# An antibody Fv against a bacterial acyl-CoA thioester hydrolase

The Fv covered a patch of a bacterial acyl-CoA thioester hydrolase made up of two helical segments, the loop following the first, the N-terminus and the acidic C-terminal tail. Every structure and outcome described here came from computational prediction, and none was measured.

Target sequence: MEIWKHKIQYYETDKMGVTHHSNYIRWMEEARVDFMEKIGWSYTVLEENGIISPVTSIECKYVAGTTFAETISVETTIEELKNVKVRINYVMKNEEGKIVCKGASEHCFLDSNGTFISIAKKFPGFYEALSRSMEKED

Starting Fv: VH: QVQLQESGPGLVKPSETLSLTCTVSGFPVTSRYLHWVRQAPGKGLEWLGVIRRSGSTSYNTPFTSRLTISVDTSKNQFSLKLSSVTAADTAVYYCARERSFYFDHWGQGTLVTVSS VL: EIVLTQSPDFQSVTPKEKVTITCRASQSVSQLLHWYQQKPDQSPKLLIKHATTLESGIPSRFSGSGSGTDFTLTINSLEAEDAATYYCQQSYSYPLTFGQGTKLEIK

Modelled complex:
Amino acid sequence: MEIWKHKIQYYETDKMGVTHHSNYIRWMEEARVDFMEKIGWSYTVLEENGIISPVTSIECKYVAGTTFAETISVETTIEELKNVKVRINYVMKNEEGKIVCKGASEHCFLDSNGTFISIAKKFPGFYEALSRSMEKED
Amino acid sequence: QVQLQESGPGLVKPSETLSLTCTVSGFPVTSRYLHWVRQAPGKGLEWLGVIRRSGSTSYNTPFTSRLTISVDTSKNQFSLKLSSVTAADTAVYYCARERSFYFDHWGQGTLVTVSS
Amino acid sequence: EIVLTQSPDFQSVTPKEKVTITCRASQSVSQLLHWYQQKPDQSPKLLIKHATTLESGIPSRFSGSGSGTDFTLTINSLEAEDAATYYCQQSYSYPLTFGQGTKLEIK
């Protein structure tokens, strides 16, 4: 659950047989969708509640290459949670457990009019689920 | 190293208040959701309540009128008070740390007996 | 309130055999279902988190499966040290709840 797994497809590689860097961003989205569903707040549920959550930034640090038929594991965690925004971390590992990519995304929360929503106030259940997903260690 | 340890009196008289403290080490008491769970002799586990990083609490329904969970950040401790106890409150009481929805660390447990 | 029902309540098992314990939730808990082992006079110990993920340091003979309402803990080759009581626990909604427990004994 904290882990989403993906088997790399042939179309995700470039001419040299190496995973094209753009696919790591797509994998972050798939991992985030899976994560949100598993905590009970899928994007369908967000939509039904009038919550729009655009991506405001994306970061990738490419550590090692990957290729066709390898399986990667994407660990999704909440790094920072504020009233109107969240920062999400992604750690991608190969089958040996070696880190191949580190990613992060930032998101805000808007209503249908484009106004910022305080999820702590208007959607305390959603805020709770995100808060319980934080992996801070001191 | 992460550790939790319960402390408090092992014997409490009926109608009095059961008071326990969990001392945590290896992490700040304000950095995680922290729980109390109990287990009556020969019975299963029963969740009592949680204190959040914010200091807010949620309690299991039977305990909402009798249970208070609080935190002391200066001592790195959190506490349980259960008022108006009866023999039915005799149990081993555990404190537990939540990580990503699961309990990754538990205290050793302390038996509290409610008896005249 | 989500009720977790384990099966069986008790099982006496021969070493090296495969053991299967089930947990059924009264409503979907997604994958927010966890398994704990408790030996006599000890605190519970996390085995499986998020239905299927083995906790670090737990032997690979333990595995978990399921999602939604039906979950299974499997011990592929039972060892004597696995004699214990096993609990499932959901964390999908408050109040957090545990199954009634499954006690395993070694024949």
């Amino acid at each position: 659950m904290e882990i989403w797994k993906h088997k790399i497809q042939y179309y995700e590689t470039d001419k040299m047989g190496v995973t094209h860097h753009s696919n790591y961003i797509r994998w972050m989205e798939e991992a985030r969708v899976d994560f949100m569903e598993k905590i009970g707040w899928s994007y369908t549920v967000l939509e039904e509640n009038g919550i729009i959550s655009p991506v405001t930034s994306i970061e990738c640090k490419y550590v090692a290459g990957t290729t066709f038929a390898e399986t990667i594991s994407v660990e999704t965690t909440i790094e920072e949670l504020k009233n109107v925004k969240v920062r999400i971390n992604y750690v991608m590992k190969n089958e040996e457990g070696k880190i191949v990519c580190k990613g992060a995304s930032e998101h805000c929360f808007l209503d249908s009019n484009g106004t910022f929503i305080s999820i702590a106030k208007k959607f305390p259940g959603f805020y709770e689920a995100l808060s319980r997903s934080m992996e801070k260690e001191d | 190293q992460v550790q939790l340890q319960e402390s408090g009196p092992g014997l409490v008289k009926p109608s009095e208040t059961l008071s326990l403290t969990c001392t945590v080490s290896g992490f700040p008491v304000t950095s995680r959701y922290l729980h109390w769970v109990r287990q009556a002799p020969g019975k299963g586990l029963e969740w009592l309540g949680v204190i959040r990083r914010s200091g807010s609490t949620s309690y299991n329904t039977p305990f909402t009128s009798r249970l208070t969970i609080s935190v002391d950040t200066s001592k790195n401790q959190f506490s349980l008070k259960l008022s108006s106890v009866t023999a039915a409150d005799t149990a081993v009481y555990y404190c537990a740390r939540e990580r990503s929805f699961y309990f990754d660390h538990w205290g050793q447990g302390t038996l509290v007996t409610v008896s005249s | 309130e989500i009720v977790l029902t384990q099966s069986p309540d008790f099982q006496s098992v021969t070493p090296k055999e495969k053991v299967t314990i089930t947990c059924r939730a009264s409503q979907s808990v997604s994958q927010l279902l966890h398994w704990y082992q408790q030996k006599p006079d000890q605190s519970p110990k996390l085995l499986i988190k998020h239905a299927t993920t083995l906790e670090s340091g737990i032997p690979s003979r333990f595995s978990g499966s399921g999602s939604g309402t039906d979950f299974t803990l499997t011990i592929n080759s039972l060892e004597a040290e696995d004699a214990a009581t096993y609990y499932c626990q959901q964390s999908y909604s408050y109040p957090l709840t545990f199954g009634q427990g499954t006690k395993l004994e070694i024949k």

Residues are numbered sequentially along each chain, not by an antibody scheme. Binder residues are marked VH or VL, and unmarked residues belong to the target. At the outset, VH lay mostly along the E128–S133 helix and the tail, while VL covered K38–G40 and reached E2, E128 and R132. Each design was made from, and compared with, the best one so far, called the baseline.

## VL CDR3, from the G40 loop to the helix

Following VL Y92R, the complex showed improved predicted binding. The tyrosine had simply rested against target G40, whereas the arginine kept that contact and added a hydrogen bond to the G40 backbone. Glycine offers no side chain to grip, so a long donor that reaches the main chain plausibly suited it. Elsewhere, VH R32 gained a salt bridge to D138. This design became the baseline.

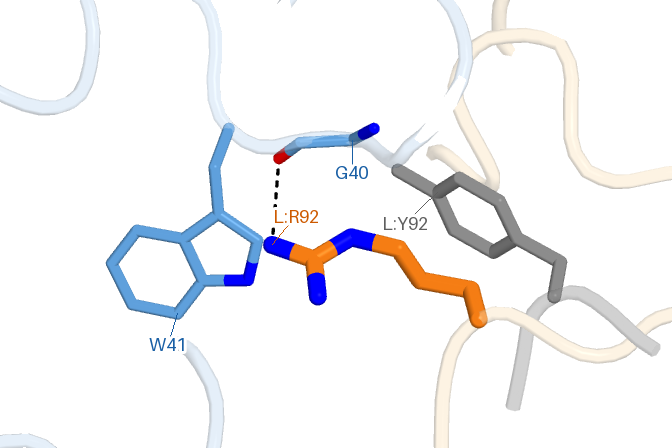
VL Y92R beside target G40 and W41, with the old side chain in gray, the new one in orange and target residues in blue. Only one of the repeated predictions is pictured each time, with dashes for its possible hydrogen bonds; the text follows the consensus of the predictions, so the two can differ.

Taken alone, VL Y94D was predicted to bind less tightly than the baseline. The tyrosine had lain against target E128 and hydrogen-bonded to it. Aspartate traded both contacts for a salt bridge to R132, and the backbone of VL S91 lost its hydrogen bond to that arginine. The new ion pair apparently did not repay those losses, and the tyrosine stayed.

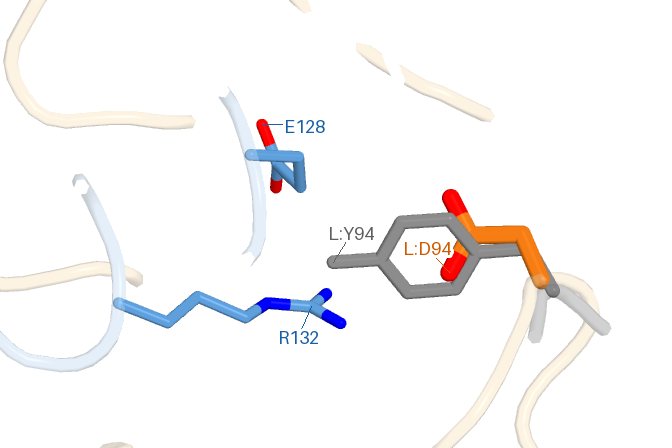
VL Y94D with target E128 and R132.

## VH CDR1 and CDR3, near D138 and R132

As a result of VH P28H, predicted affinity was neither gained nor lost. The CDR1 proline had made no lasting contact, while the histidine lay against target D138 and hydrogen-bonded to it through its own backbone. Meanwhile, VH R32 switched its salt bridge from D138 to E135. The contacts seemed to have been reshuffled without net benefit, and the mutation was not kept.

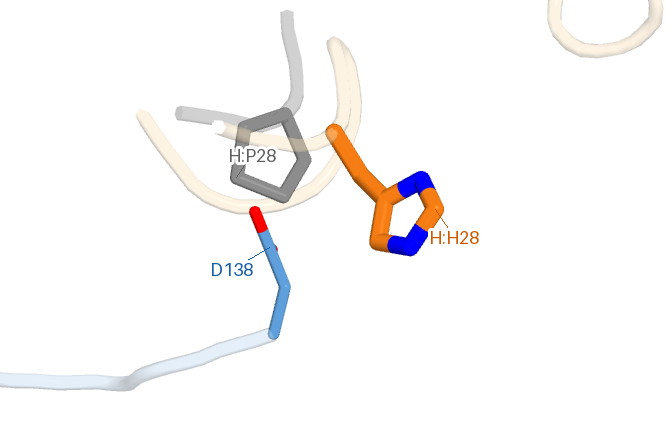
VH P28H beside target D138.

The complex bearing VH E98W was predicted to be far looser than the baseline. This CDR3 glutamate had formed a salt bridge with target R132. The variant could not be placed reliably, so its contacts are unknown, but removing the arginine's counter-charge and inserting a bulky ring could each have done harm. The glutamate was retained.

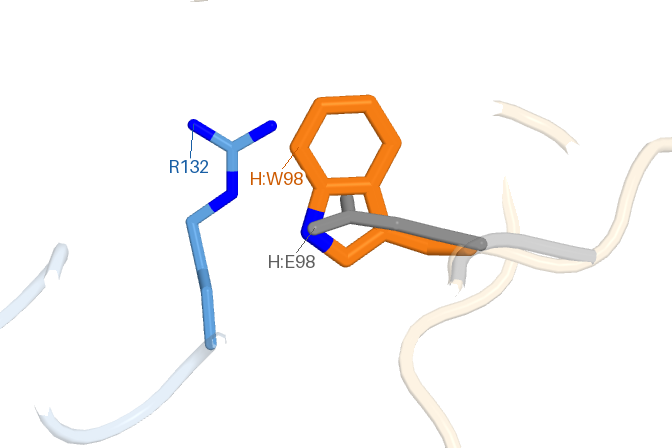
VH E98W laid onto the earlier design's pose, with target R132.

Against the target, VH P28S made for an essentially unchanged binder in the prediction. Serine, like proline, found no stable partner, although VH R32 picked up a salt bridge to E135. Together with the histidine result, this suggested a tolerant position at the rim, and the baseline kept its proline.

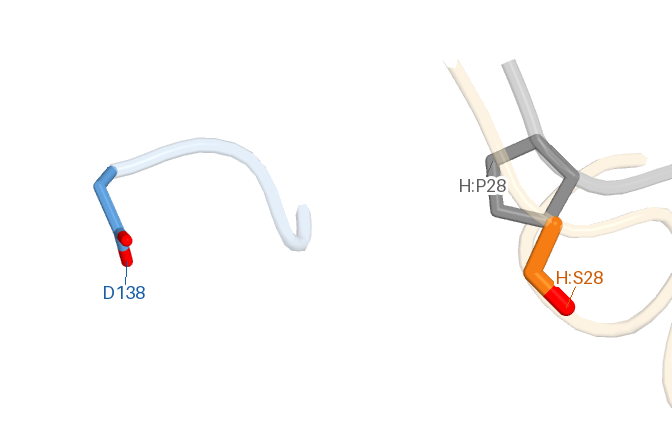
VH P28S near target D138.

## The contacts at G40 and S131

Following VL R92Q, the modelled complex showed impaired binding. Glutamine only grazed target G40, without the arginine's close packing or its hydrogen bond to the backbone. An amide can donate hydrogen bonds too, so the arginine's reach or charge probably mattered, and it stayed.

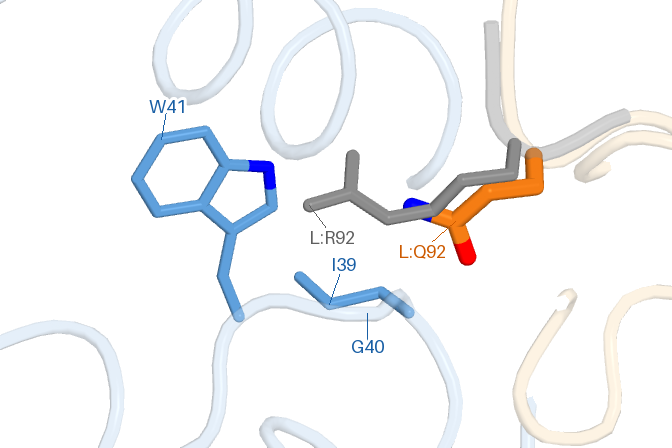
VL R92Q with target I39, G40 and W41.

On its own, VH R53I was expected to bind far less tightly than the baseline. The CDR2 arginine had hydrogen-bonded to both the side chain and the backbone of target S131, while isoleucine held no persistent contact. A short, branched hydrocarbon cannot supply those bonds, which likely explained the drop. The mutation was discarded.

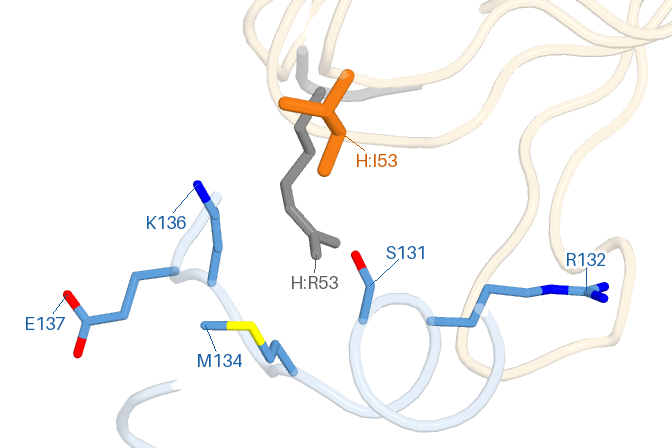
VH R53I with target S131, R132, M134, K136 and E137.

## VH CDR3 along the tail

As a result of VH R99F, predicted affinity rose. In the baseline, the arginine had formed a salt bridge with target E135, whereas the phenylalanine lay along E135, K136 and E137. Its neighbours adjusted around E135: VH R32 packed against it, VH Y33 made a backbone hydrogen bond to it and VH R53 formed a salt bridge, although VH S100 lost its hydrogen bond there.

Even charged residues have methylene groups and backbone for a ring to rest on. The likely gain was this broader packing, with another arginine taking over the pairing of charges. The mutation joined VL Y92R in the baseline.

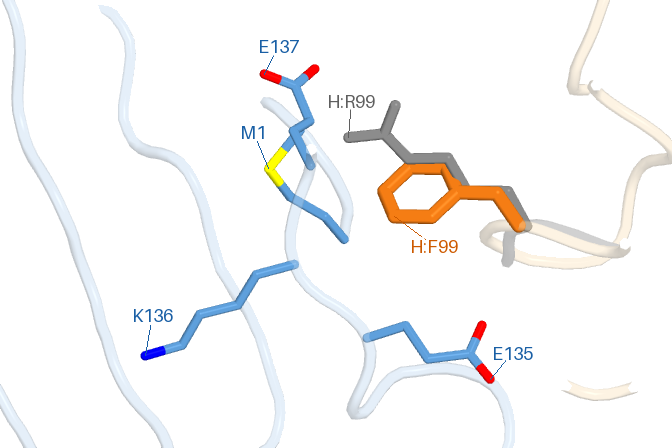
VH R99F with target M1, E135, K136 and E137.

## The helices at E128 and E37

The complex bearing VH R52K was computed to be looser than the baseline. Lysine preserved both the packing and the salt bridge that this CDR2 arginine had made with target E128, so the local contacts did not explain the result. The backbone hydrogen bond from VH Y33 to E135 disappeared, though its part was uncertain. The arginine remained.

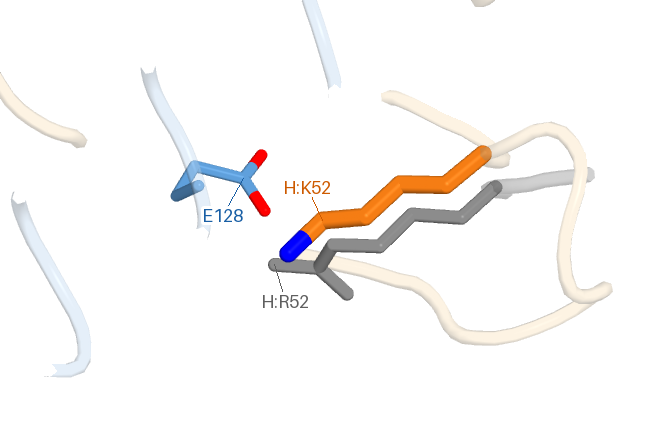
VH R52K beside target E128.

VL S30A made for a binder of about the same predicted strength. By this stage the CDR1 serine only brushed target E37 and G40, and alanine did likewise. The hydroxyl seemed to contribute little in this baseline, which was left as it was.

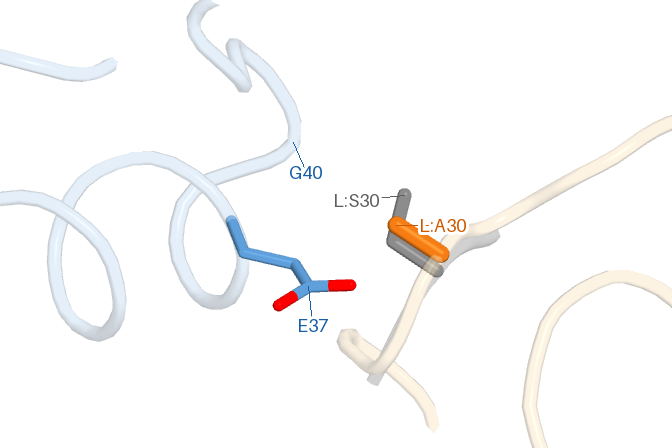
VL S30A with target E37 and G40.

## The target's termini

Following VH R97F, the complex showed severely impaired predicted binding. In the baseline, this arginine at the start of CDR3 had formed a salt bridge with D138, the target's terminal residue. No trustworthy arrangement emerged for the variant, so the lost ion pair is only a plausible cause. The substitution that had helped at VH 99 did not transfer to a position two residues away, and it was dropped.

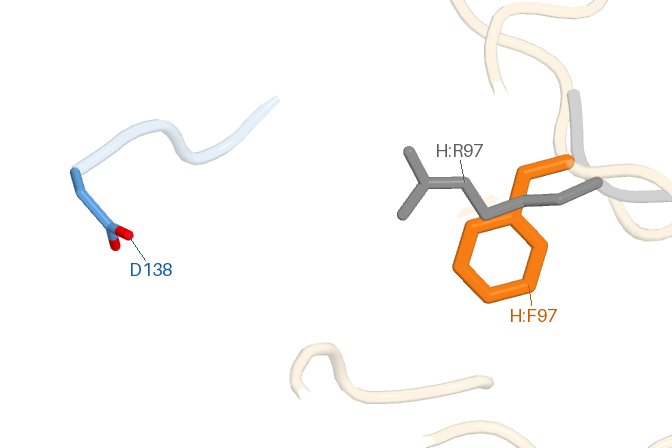
VH R97F laid onto the earlier design's pose, with target D138.

Taken alone, VH R32L was predicted to bind much less tightly than the baseline. The CDR1 arginine had spanned the tail, packing against target E135, hydrogen-bonding to the K136 backbone and pairing with D138. The variant's placement was too uncertain to interpret, but leucine can make neither polar interaction, and the tail probably lost an anchor. The arginine was kept.

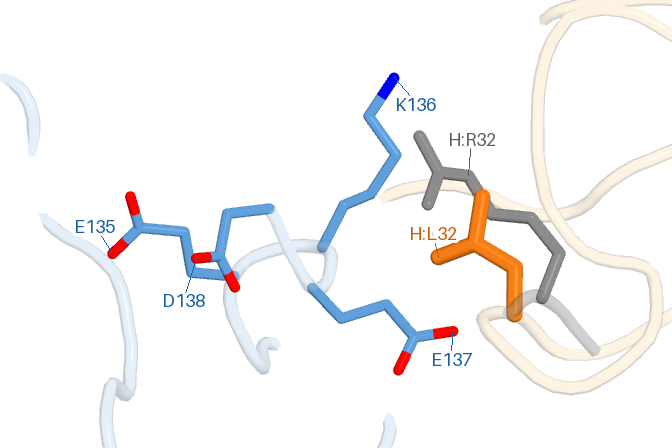
VH R32L laid onto the earlier design's pose, with target E135, K136, E137 and D138.

With VH S100K, the Fv gained modelled affinity. The CDR3 serine had hydrogen-bonded to the backbone of target M1. Lysine engaged both ends of the target chain, forming a salt bridge with E2 while packing against E135 and making hydrogen bonds with it that involved each residue's backbone.

Around it, VH F101 gained packing against M1 and S133, VL S30 bonded to the E37 backbone, and a close approach of like charges between VH D104 and target D138 was relieved. Hydrogen bonds from VH Y33 to E135 and from VL H50 to E2 were lost. A long, positive side chain plausibly suited the space between two acidic segments, and the mutation was carried forward.

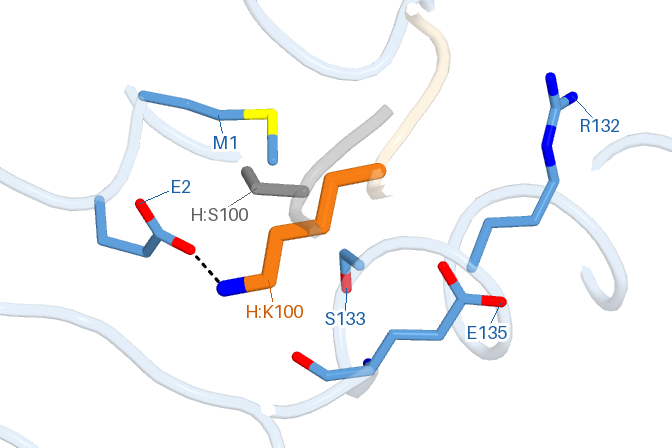
VH S100K with target M1, E2, R132, S133 and E135.

## VL CDR3 at the G40 loop

The reversion VL R92Y made for a worse predicted binder. Tyrosine still rested against target G40 but lacked the hydrogen bond to its backbone. VH K100 also lost its salt bridge to E2, and VL Y94 its packing against E128. As with glutamine, the result pointed to the value of the arginine's bond to the main chain, and the arginine stayed.

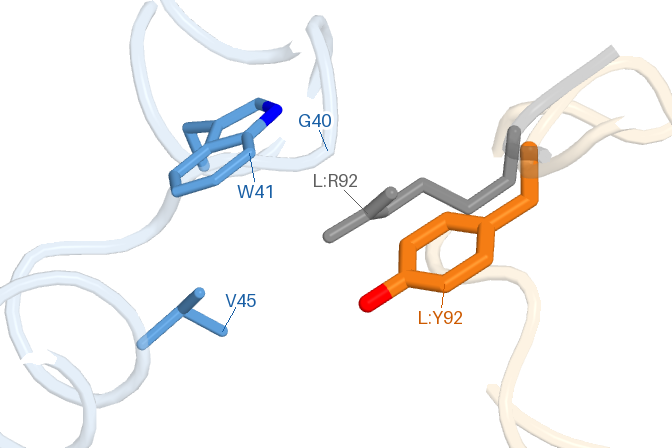
VL R92Y with target G40, W41 and V45.

## The whole interface

The best design combined VH R99F/S100K with VL Y92R. It was predicted to bind far better than the starting Fv, and its interface was modelled with confidence.

Final Fv: VH: QVQLQESGPGLVKPSETLSLTCTVSGFPVTSRYLHWVRQAPGKGLEWLGVIRRSGSTSYNTPFTSRLTISVDTSKNQFSLKLSSVTAADTAVYYCAREFKFYFDHWGQGTLVTVSS VL: EIVLTQSPDFQSVTPKEKVTITCRASQSVSQLLHWYQQKPDQSPKLLIKHATTLESGIPSRFSGSGSGTDFTLTINSLEAEDAATYYCQQSRSYPLTFGQGTKLEIK

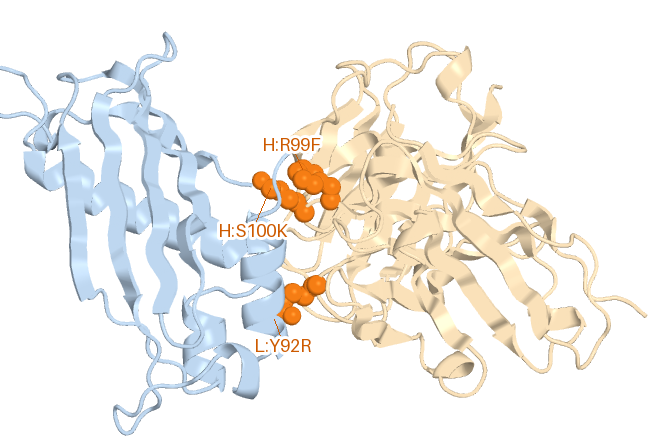
The final complex, with the target in pale blue, the binder in pale orange and the side chains that differ from the start as orange spheres.

The predictions favored a largely basic binding surface with well-placed aromatic rings. On the helix, they favored arginine at VH 52 and tyrosine at VL 94 for target E128, arginine at VH 53 for S131 and nearby E135, and glutamate at VH 98 for R132. VH Y33 and VH F101 also packed there, though neither was varied. Along the tail, they favored arginines at VH 32 and VH 97 for D138, phenylalanine at VH 99 against E135–E137, and lysine at VH 100 reaching E2. The G40 backbone was best served by arginine at VL 92.

VH 28 and VL 30 tolerated the substitutions tried. The changes to avoid, on these predictions, were above all hydrophobic replacements of the charged anchors at VH 32, 53, 97 and 98, and to a lesser degree aspartate at VL 94, glutamine or tyrosine at VL 92, and even a conservative lysine at VH 52.